# Side-chain swaps in a minibinder against a Bacilli DNA-packaging protein

The target was a DNA-packaging protein from Bacilli.

Target sequence: MLELQDIKNSLRIDHTMDDKMIEGLIMTAKEYVISAIDSSDKEGVIEGYEQFEWSVSLLVQHWYLNRQEASSERLPVTVQAMIQQMRGAYYGTH

Starting minibinder sequence: SLSPQEKGLEEVRKVAKELGISEKEAAERFEAASKASPGGHITHLDLRQMLTTLKLKKEDAREAFRRVGIALGEMPPN

Predicted starting complex, target first:
Amino acid sequence: MLELQDIKNSLRIDHTMDDKMIEGLIMTAKEYVISAIDSSDKEGVIEGYEQFEWSVSLLVQHWYLNRQEASSERLPVTVQAMIQQMRGAYYGTH
Amino acid sequence: SLSPQEKGLEEVRKVAKELGISEKEAAERFEAASKASPGGHITHLDLRQMLTTLKLKKEDAREAFRRVGIALGEMPPN
Repeated sequence: MLELQDIKNSLRIDHTMDDKMIEGLIMTAKEYVISAIDSSDKEGVIEGYEQFEWSVSLLVQHWYLNRQEASSERLPVTVQAMIQQMRGAYYGTH
Repeated sequence: SLSPQEKGLEEVRKVAKELGISEKEAAERFEAASKASPGGHITHLDLRQMLTTLKLKKEDAREAFRRVGIALGEMPPN
């Protein structure tokens, strides 16, 4: 599971003012990635892919850096690619 | 044609009706979250937080998040 401190290190944040928001973003990014693949996955399959943690981390960073936007624009290309890789693995072997 | 926020609100009403919860309450919470957001558009974070206040089962909240996100144009459809 990604830790708040890991996200803060990636963003070079050394204060605590946004900690609750970032924790919320982590949880939201997990739900986003699972929902983008299969919202009915109760067995934790999606969370077990190596790309899961990486895609969640990048998505949190993306949303944090763009938090002034009313809605997010296109997902980062890397995040889109990892979601599609997980979808391919999920539906191709599951 | 409906704006993304109007499409999202309509989907919130549909989800609430399907789950047997108050459409009025769900719509009011969606609108409140939207108005609190910059530009009047609900964020992914606020959408998830709004859905948790409705006391849904985890699976229902996740599906609602997906459906409303698609309606908002914030998530690709399956």

All structures and binding effects described here came from computation, not from measurement.

## I42M and L45A

With I42M and L45A in place, predicted binding fell far below that of the starting design, which remained the baseline. Binder L45, in helix 3, had rested against target G24 and L25, whereas loop residue I42 had no steady partner. The mutant could not be placed reliably. Alanine may have been too short to cover that patch, although neither swap was tested alone.

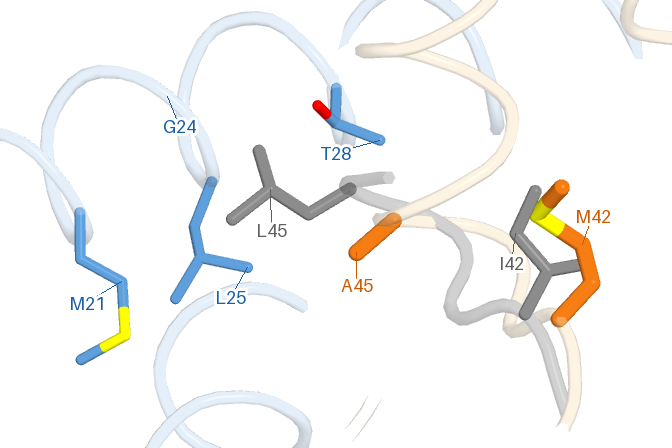
L45A and I42M laid onto the baseline pose near target M21, G24, L25 and T28, with old side chains gray, new ones orange and target residues blue. Only one of the repeated predictions is pictured each time, with dashes for its possible hydrogen bonds; some don't hold up in repeat predictions, and the text doesn't count them.

## R48K and E63F

The R48K/E63F mutant was predicted to bind far more loosely than the baseline and was dropped. Binder R48 in helix 3 had lain against target M27 and T28, and binder E63 in helix 4 had hydrogen-bonded to target S39. Lysine lacks arginine's broad guanidinium group, and phenylalanine cannot make that bond, but without a dependable pose the cause stayed open.

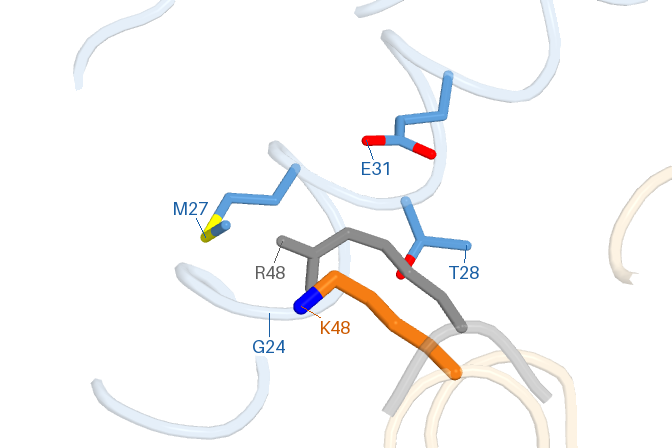
R48K beside target G24, M27, T28 and E31.

## H44I and R62W

Modelling of H44I with R62W gave severely impaired binding, and the baseline stood. Binder H44 in helix 3 had contacted target Y32 and W63. Binder R62 in helix 4 had formed a salt bridge with target E31, touched I34 and S39, and hydrogen-bonded to the D41 backbone. The mutant's placement was uncertain, but losing the charge opposite E31 was a plausible cost.

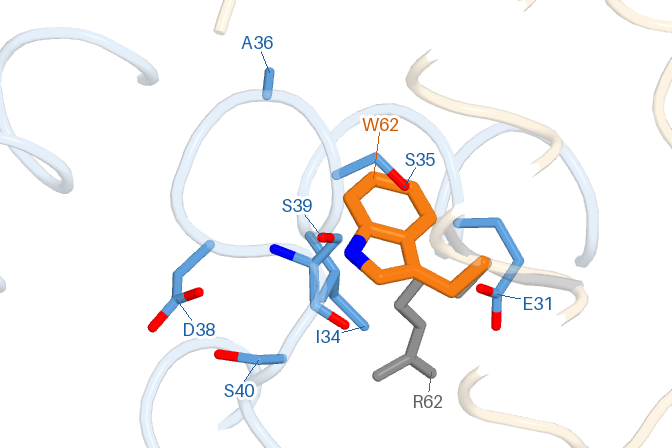
R62W laid onto the baseline pose near target E31, I34, S35 and S39.

## I42V and E59H

With I42V and E59H in place, computed binding fell, and neither swap was kept. Binder I42 had lacked a steady contact, and E59 in helix 4 had only grazed target K42. No reliable pose emerged. Histidine may have removed an attraction to that lysine, but such sparse contacts explained little.

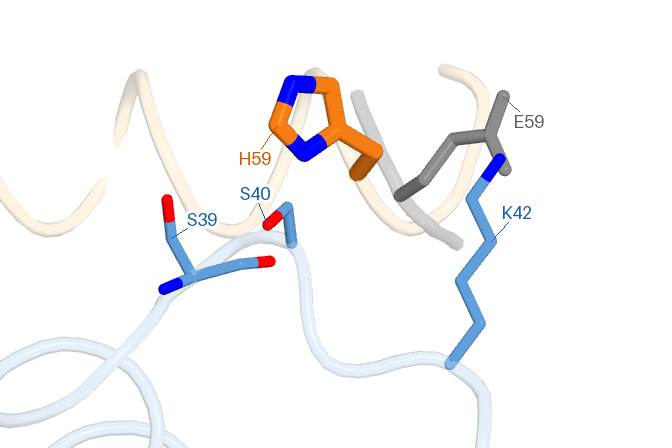
E59H beside target S39, S40 and K42.

## H41K and H44P

The H41K/H44P mutant was predicted to bind more tightly and became the baseline. Binder loop residue H41 had leaned on target A70, whereas K41 only brushed A70 and S72. P44 kept the contact with target W63 but not Y32, and binder E74 lost its hydrogen bond to target S71. The contacts did not explain the gain, though proline may have steadied the start of helix 3.

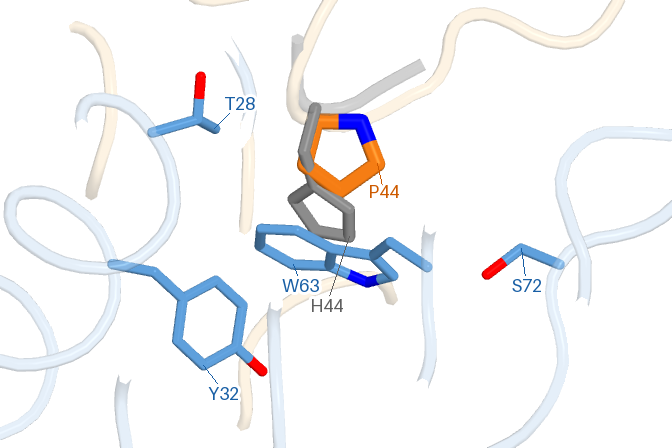
H44P among target T28, Y32, W63 and S72.

## E63R and M75A

Modelling of E63R with M75A showed greatly impaired binding, so both were discarded. Binder E63 had bonded to target S39, and loop residue M75 had covered target Y32 and S35. The mutant had no trustworthy pose. Alanine could have uncovered the tyrosine ring, but its effect was inseparable from the charge reversal at 63.

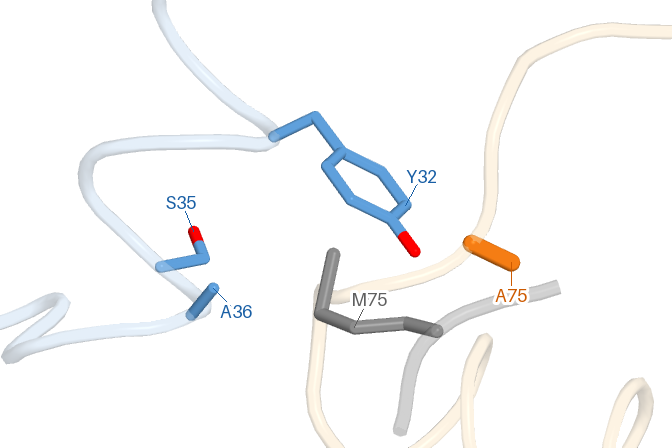
M75A beside target Y32, S35 and A36.

## E63Y

With E63Y in place, predicted binding stayed about level, and the swap was not adopted. Tyrosine gave up the hydrogen bond to target S39 and scarcely reached it, and binder M75 left target S35. New contacts may have compensated: binder R62 packed against target E31 and bonded through its backbone to S39, while binder R66 bonded to the target S35 backbone.

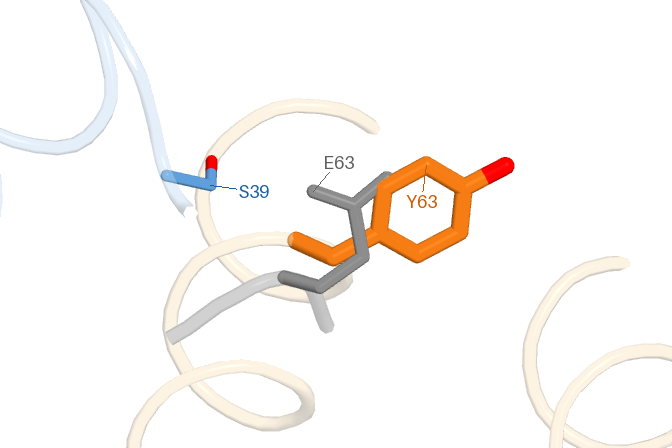
E63Y beside target S39.

## T52E and E74L

The T52E/E74L mutant was computed to be tighter than the baseline and replaced it. Binder position 52, in helix 3, had no steady target contact before or after. At loop position 74, leucine kept the backbone hydrogen bond to target Y32 but lost glutamate's bond to target S72. Binder M75 also lost contact with target S35. No new contact accounted for the improvement.

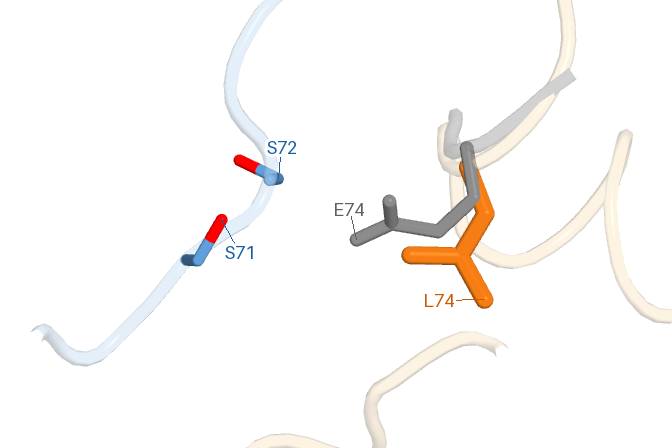
E74L beside target S71 and S72.

## E59Q and R62S

For E59Q with R62S, the model indicated sharply impaired binding, and the pair was rejected. Binder E59 had rested on target K42, while R62 had engaged target E31, I34, S35, S39 and the D41 backbone. The mutant's position was unresolved. Serine has neither the reach nor the charge for the salt bridge, and glutamine may also have weakened attraction to K42.

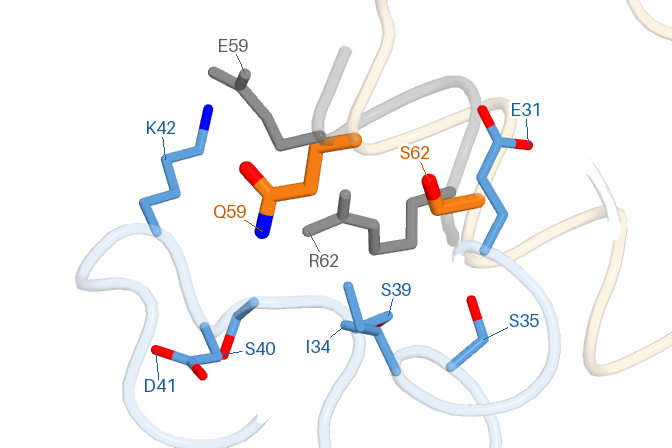
R62S and E59Q near target E31, S39, D41 and K42.

## R62K and E63Y

With R62K and E63Y in place, expected binding fell steeply, leaving the baseline unchanged. No dependable pose showed what became of the binder's bonds to target E31, S39 and D41. Because E63Y alone had been neutral on an earlier baseline, R62K was the likelier cause, suggesting that this site needed arginine's shape and hydrogen bonding as well as its charge.

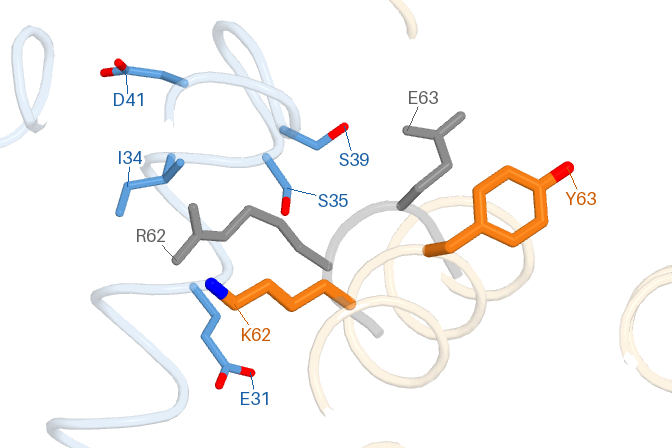
R62K and E63Y near target E31, I34, S39 and D41.

## L45Y

The L45Y mutant was predicted to be looser than the baseline and was set aside. Tyrosine met target G24 and L25 just as leucine had, so the contacts alone gave no explanation. Its larger, rigid ring may have fitted less well against the target helix.

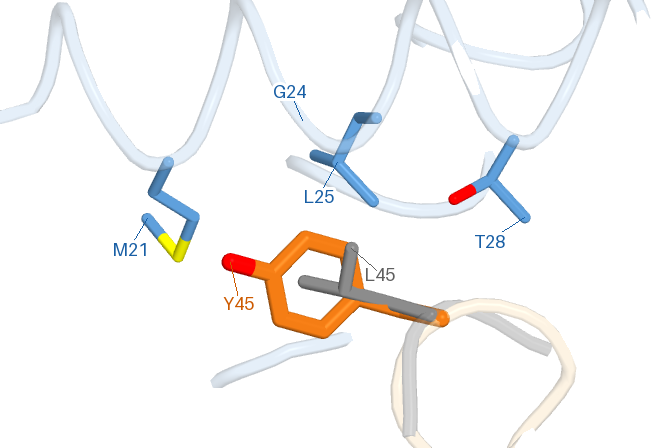
L45Y against target M21, G24, L25 and T28.

## L45P

Modelling of L45P gave heavily impaired binding, and leucine was retained. The mutant could not be positioned with confidence. Proline probably removed much of the packing against target G24 and L25 and, directly after binder P44, may have distorted helix 3.

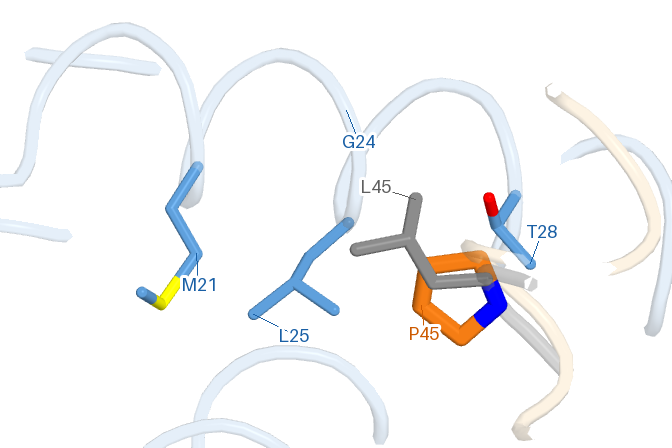
L45P near target M21, G24, L25 and T28.

## R62L and E63L

With R62L and E63L in place, computed binding dropped sharply, and neither was carried forward. The mutant had no reliable placement. Leucine side chains could not reproduce the bonds from binder R62 to target E31 and D41, or from binder E63 to target S39, so they probably suited this largely polar patch poorly.

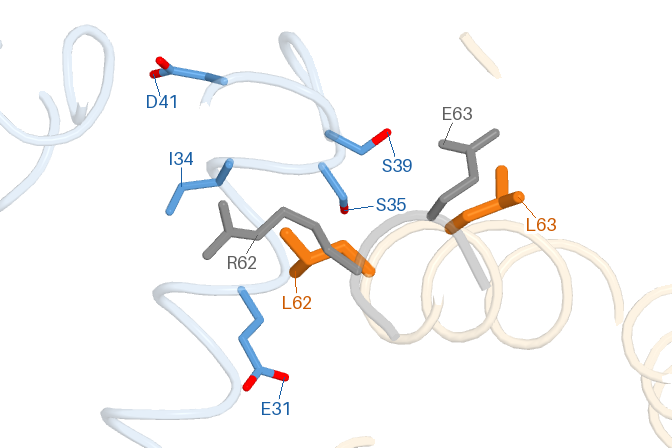
R62L and E63L near target E31, S35, S39 and D41.

## D46E and T53S

The D46E/T53S mutant was predicted to bind more tightly and became the baseline. Both binder positions lay in helix 3, and neither touched the target steadily before or after. These conservative swaps may have acted indirectly, perhaps because glutamate favors a helix more than aspartate does.

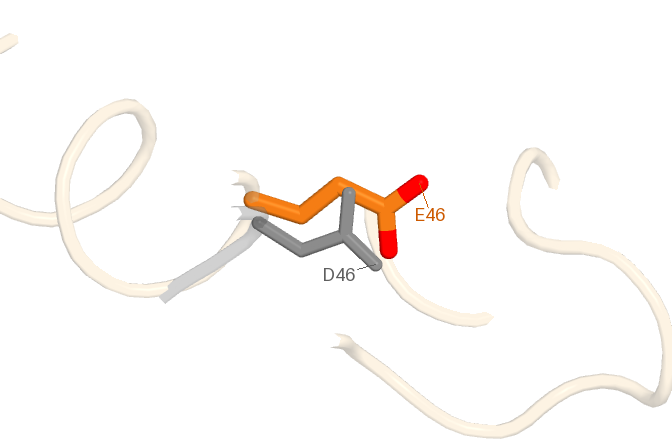
D46E, with no target residue close enough to be drawn.

## R48Q and M75F

For R48Q with M75F, modelled binding was strongly impaired, and the baseline held. Binder Q48 still touched target T28 but lost arginine's hydrogen bond to it and the contact with M27. Binder F75 reached target W63 as well as Y32. The pose shifted: binder R62 gained contacts with target E31 and S39, and binder P76 met target L75, but binder L74 lost its backbone bond to Y32. The gains apparently did not offset the losses.

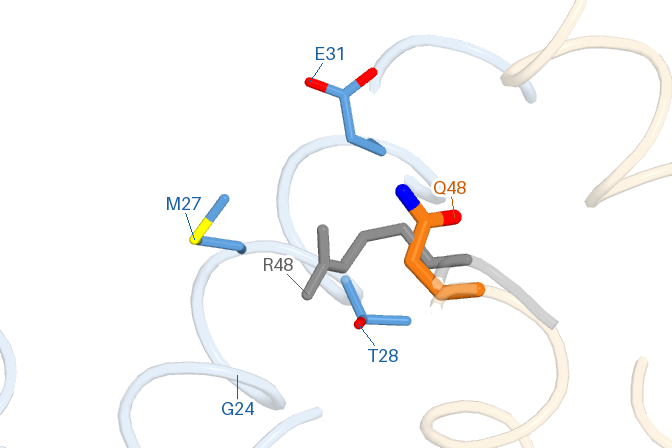
R48Q beside target G24, M27, T28 and E31.

## P44Q and L45I

With P44Q and L45I in place, predicted binding fell a long way, and both were dropped. Binder Q44 still met target W63, and I45 still met target G24 and L25. Farther off, binder P76 gained contact with target L75, while binder L74 again lost its backbone bond to target Y32. Changed rigidity or branching in helix 3 may have unsettled the wider fit.

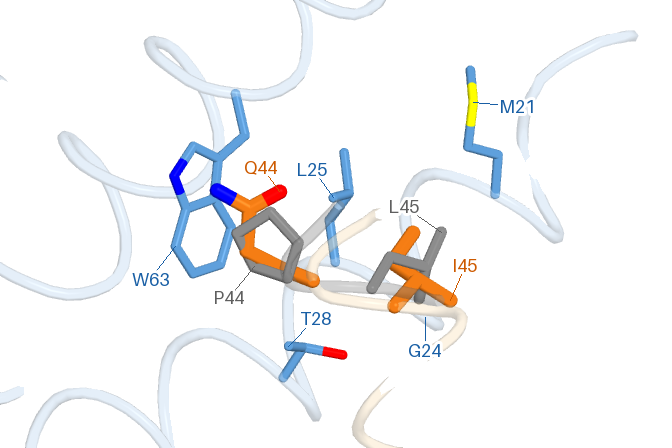
L45I and P44Q near target G24, L25, T28 and W63.

## G69L

The G69L mutant was computed to be tighter than the baseline and succeeded it. Binder G69 in helix 4 had made no steady target contact, whereas leucine packed against target Y32. Added nonpolar contact with the ring probably helped, and replacing a flexible glycine may also have stabilized the helix.

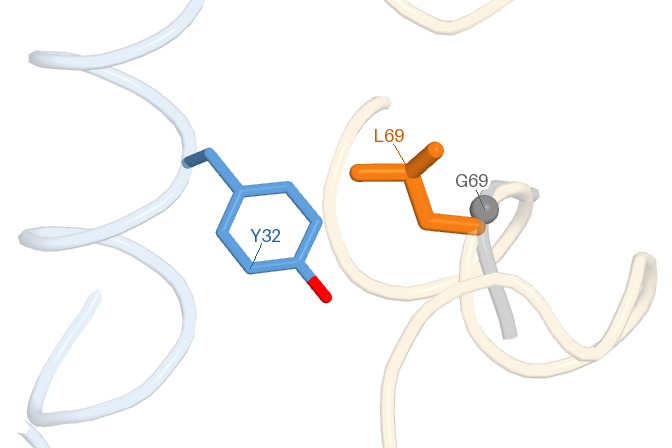
G69L beside target Y32.

## R62L

Modelling of R62L alone showed severely impaired binding, so arginine stayed. The salt bridge to target E31, the packing against I34 and S39 and the bond to the D41 backbone all disappeared. Leucine found no steady partner and the pose shifted, supporting the inference that binder R62 anchored the complex.

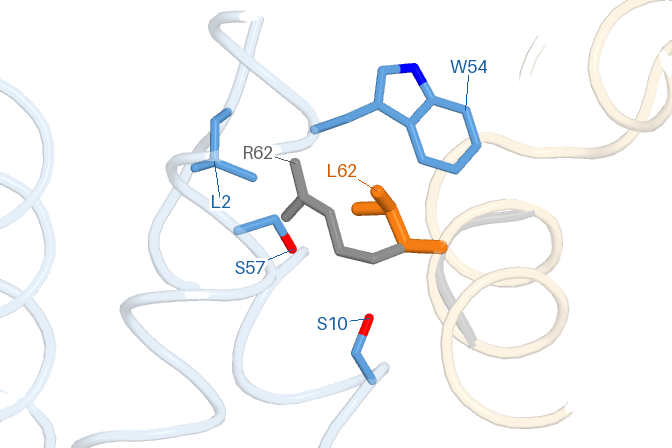
R62L with the old binder laid onto the new pose, near target L2, S10, W54 and S57.

## H41K, H44P, D46E, T52E, T53S, G69L and E74L combined

The best design carried these seven swaps. It was predicted to bind far better than the starting design, with a confidently modelled interface.

Final sequence: SLSPQEKGLEEVRKVAKELGISEKEAAERFEAASKASPGGKITPLELRQMLESLKLKKEDAREAFRRVLIALGLMPPN

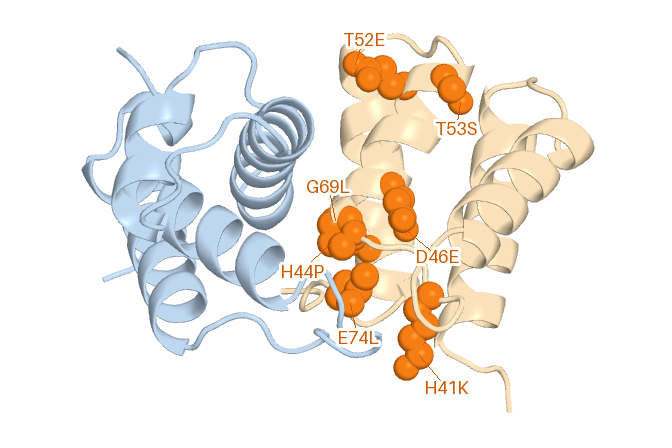
The final complex, with the target pale blue, the binder pale orange and side chains that differ from the start as orange spheres.

The predictions favored arginine at binder position 62, pairing with target E31 and bonding to the D41 backbone. Along the target helix, they favored leucine at 45 against G24 and L25, and arginine at 48 against M27 and T28, although R48 was never swapped alone. Target Y32 was best served by nonpolar cover from binder F65 (never varied), L69 and M75, together with a backbone hydrogen bond from position 74.

Around this core, the favored design set a compact proline at 44 against target W63 and offered complementary charges, with binder K41 facing target E73 and binder E59 facing target K42. Binder position 63 tolerated tyrosine in place of glutamate.

The predictions disfavored every mutant that replaced binder R62, even with lysine, or L45, even with isoleucine. Paired swaps involving binder R48, E59 or M75 also fared worse, so the computed results favored preserving those side chains while adding nonpolar contact at target Y32.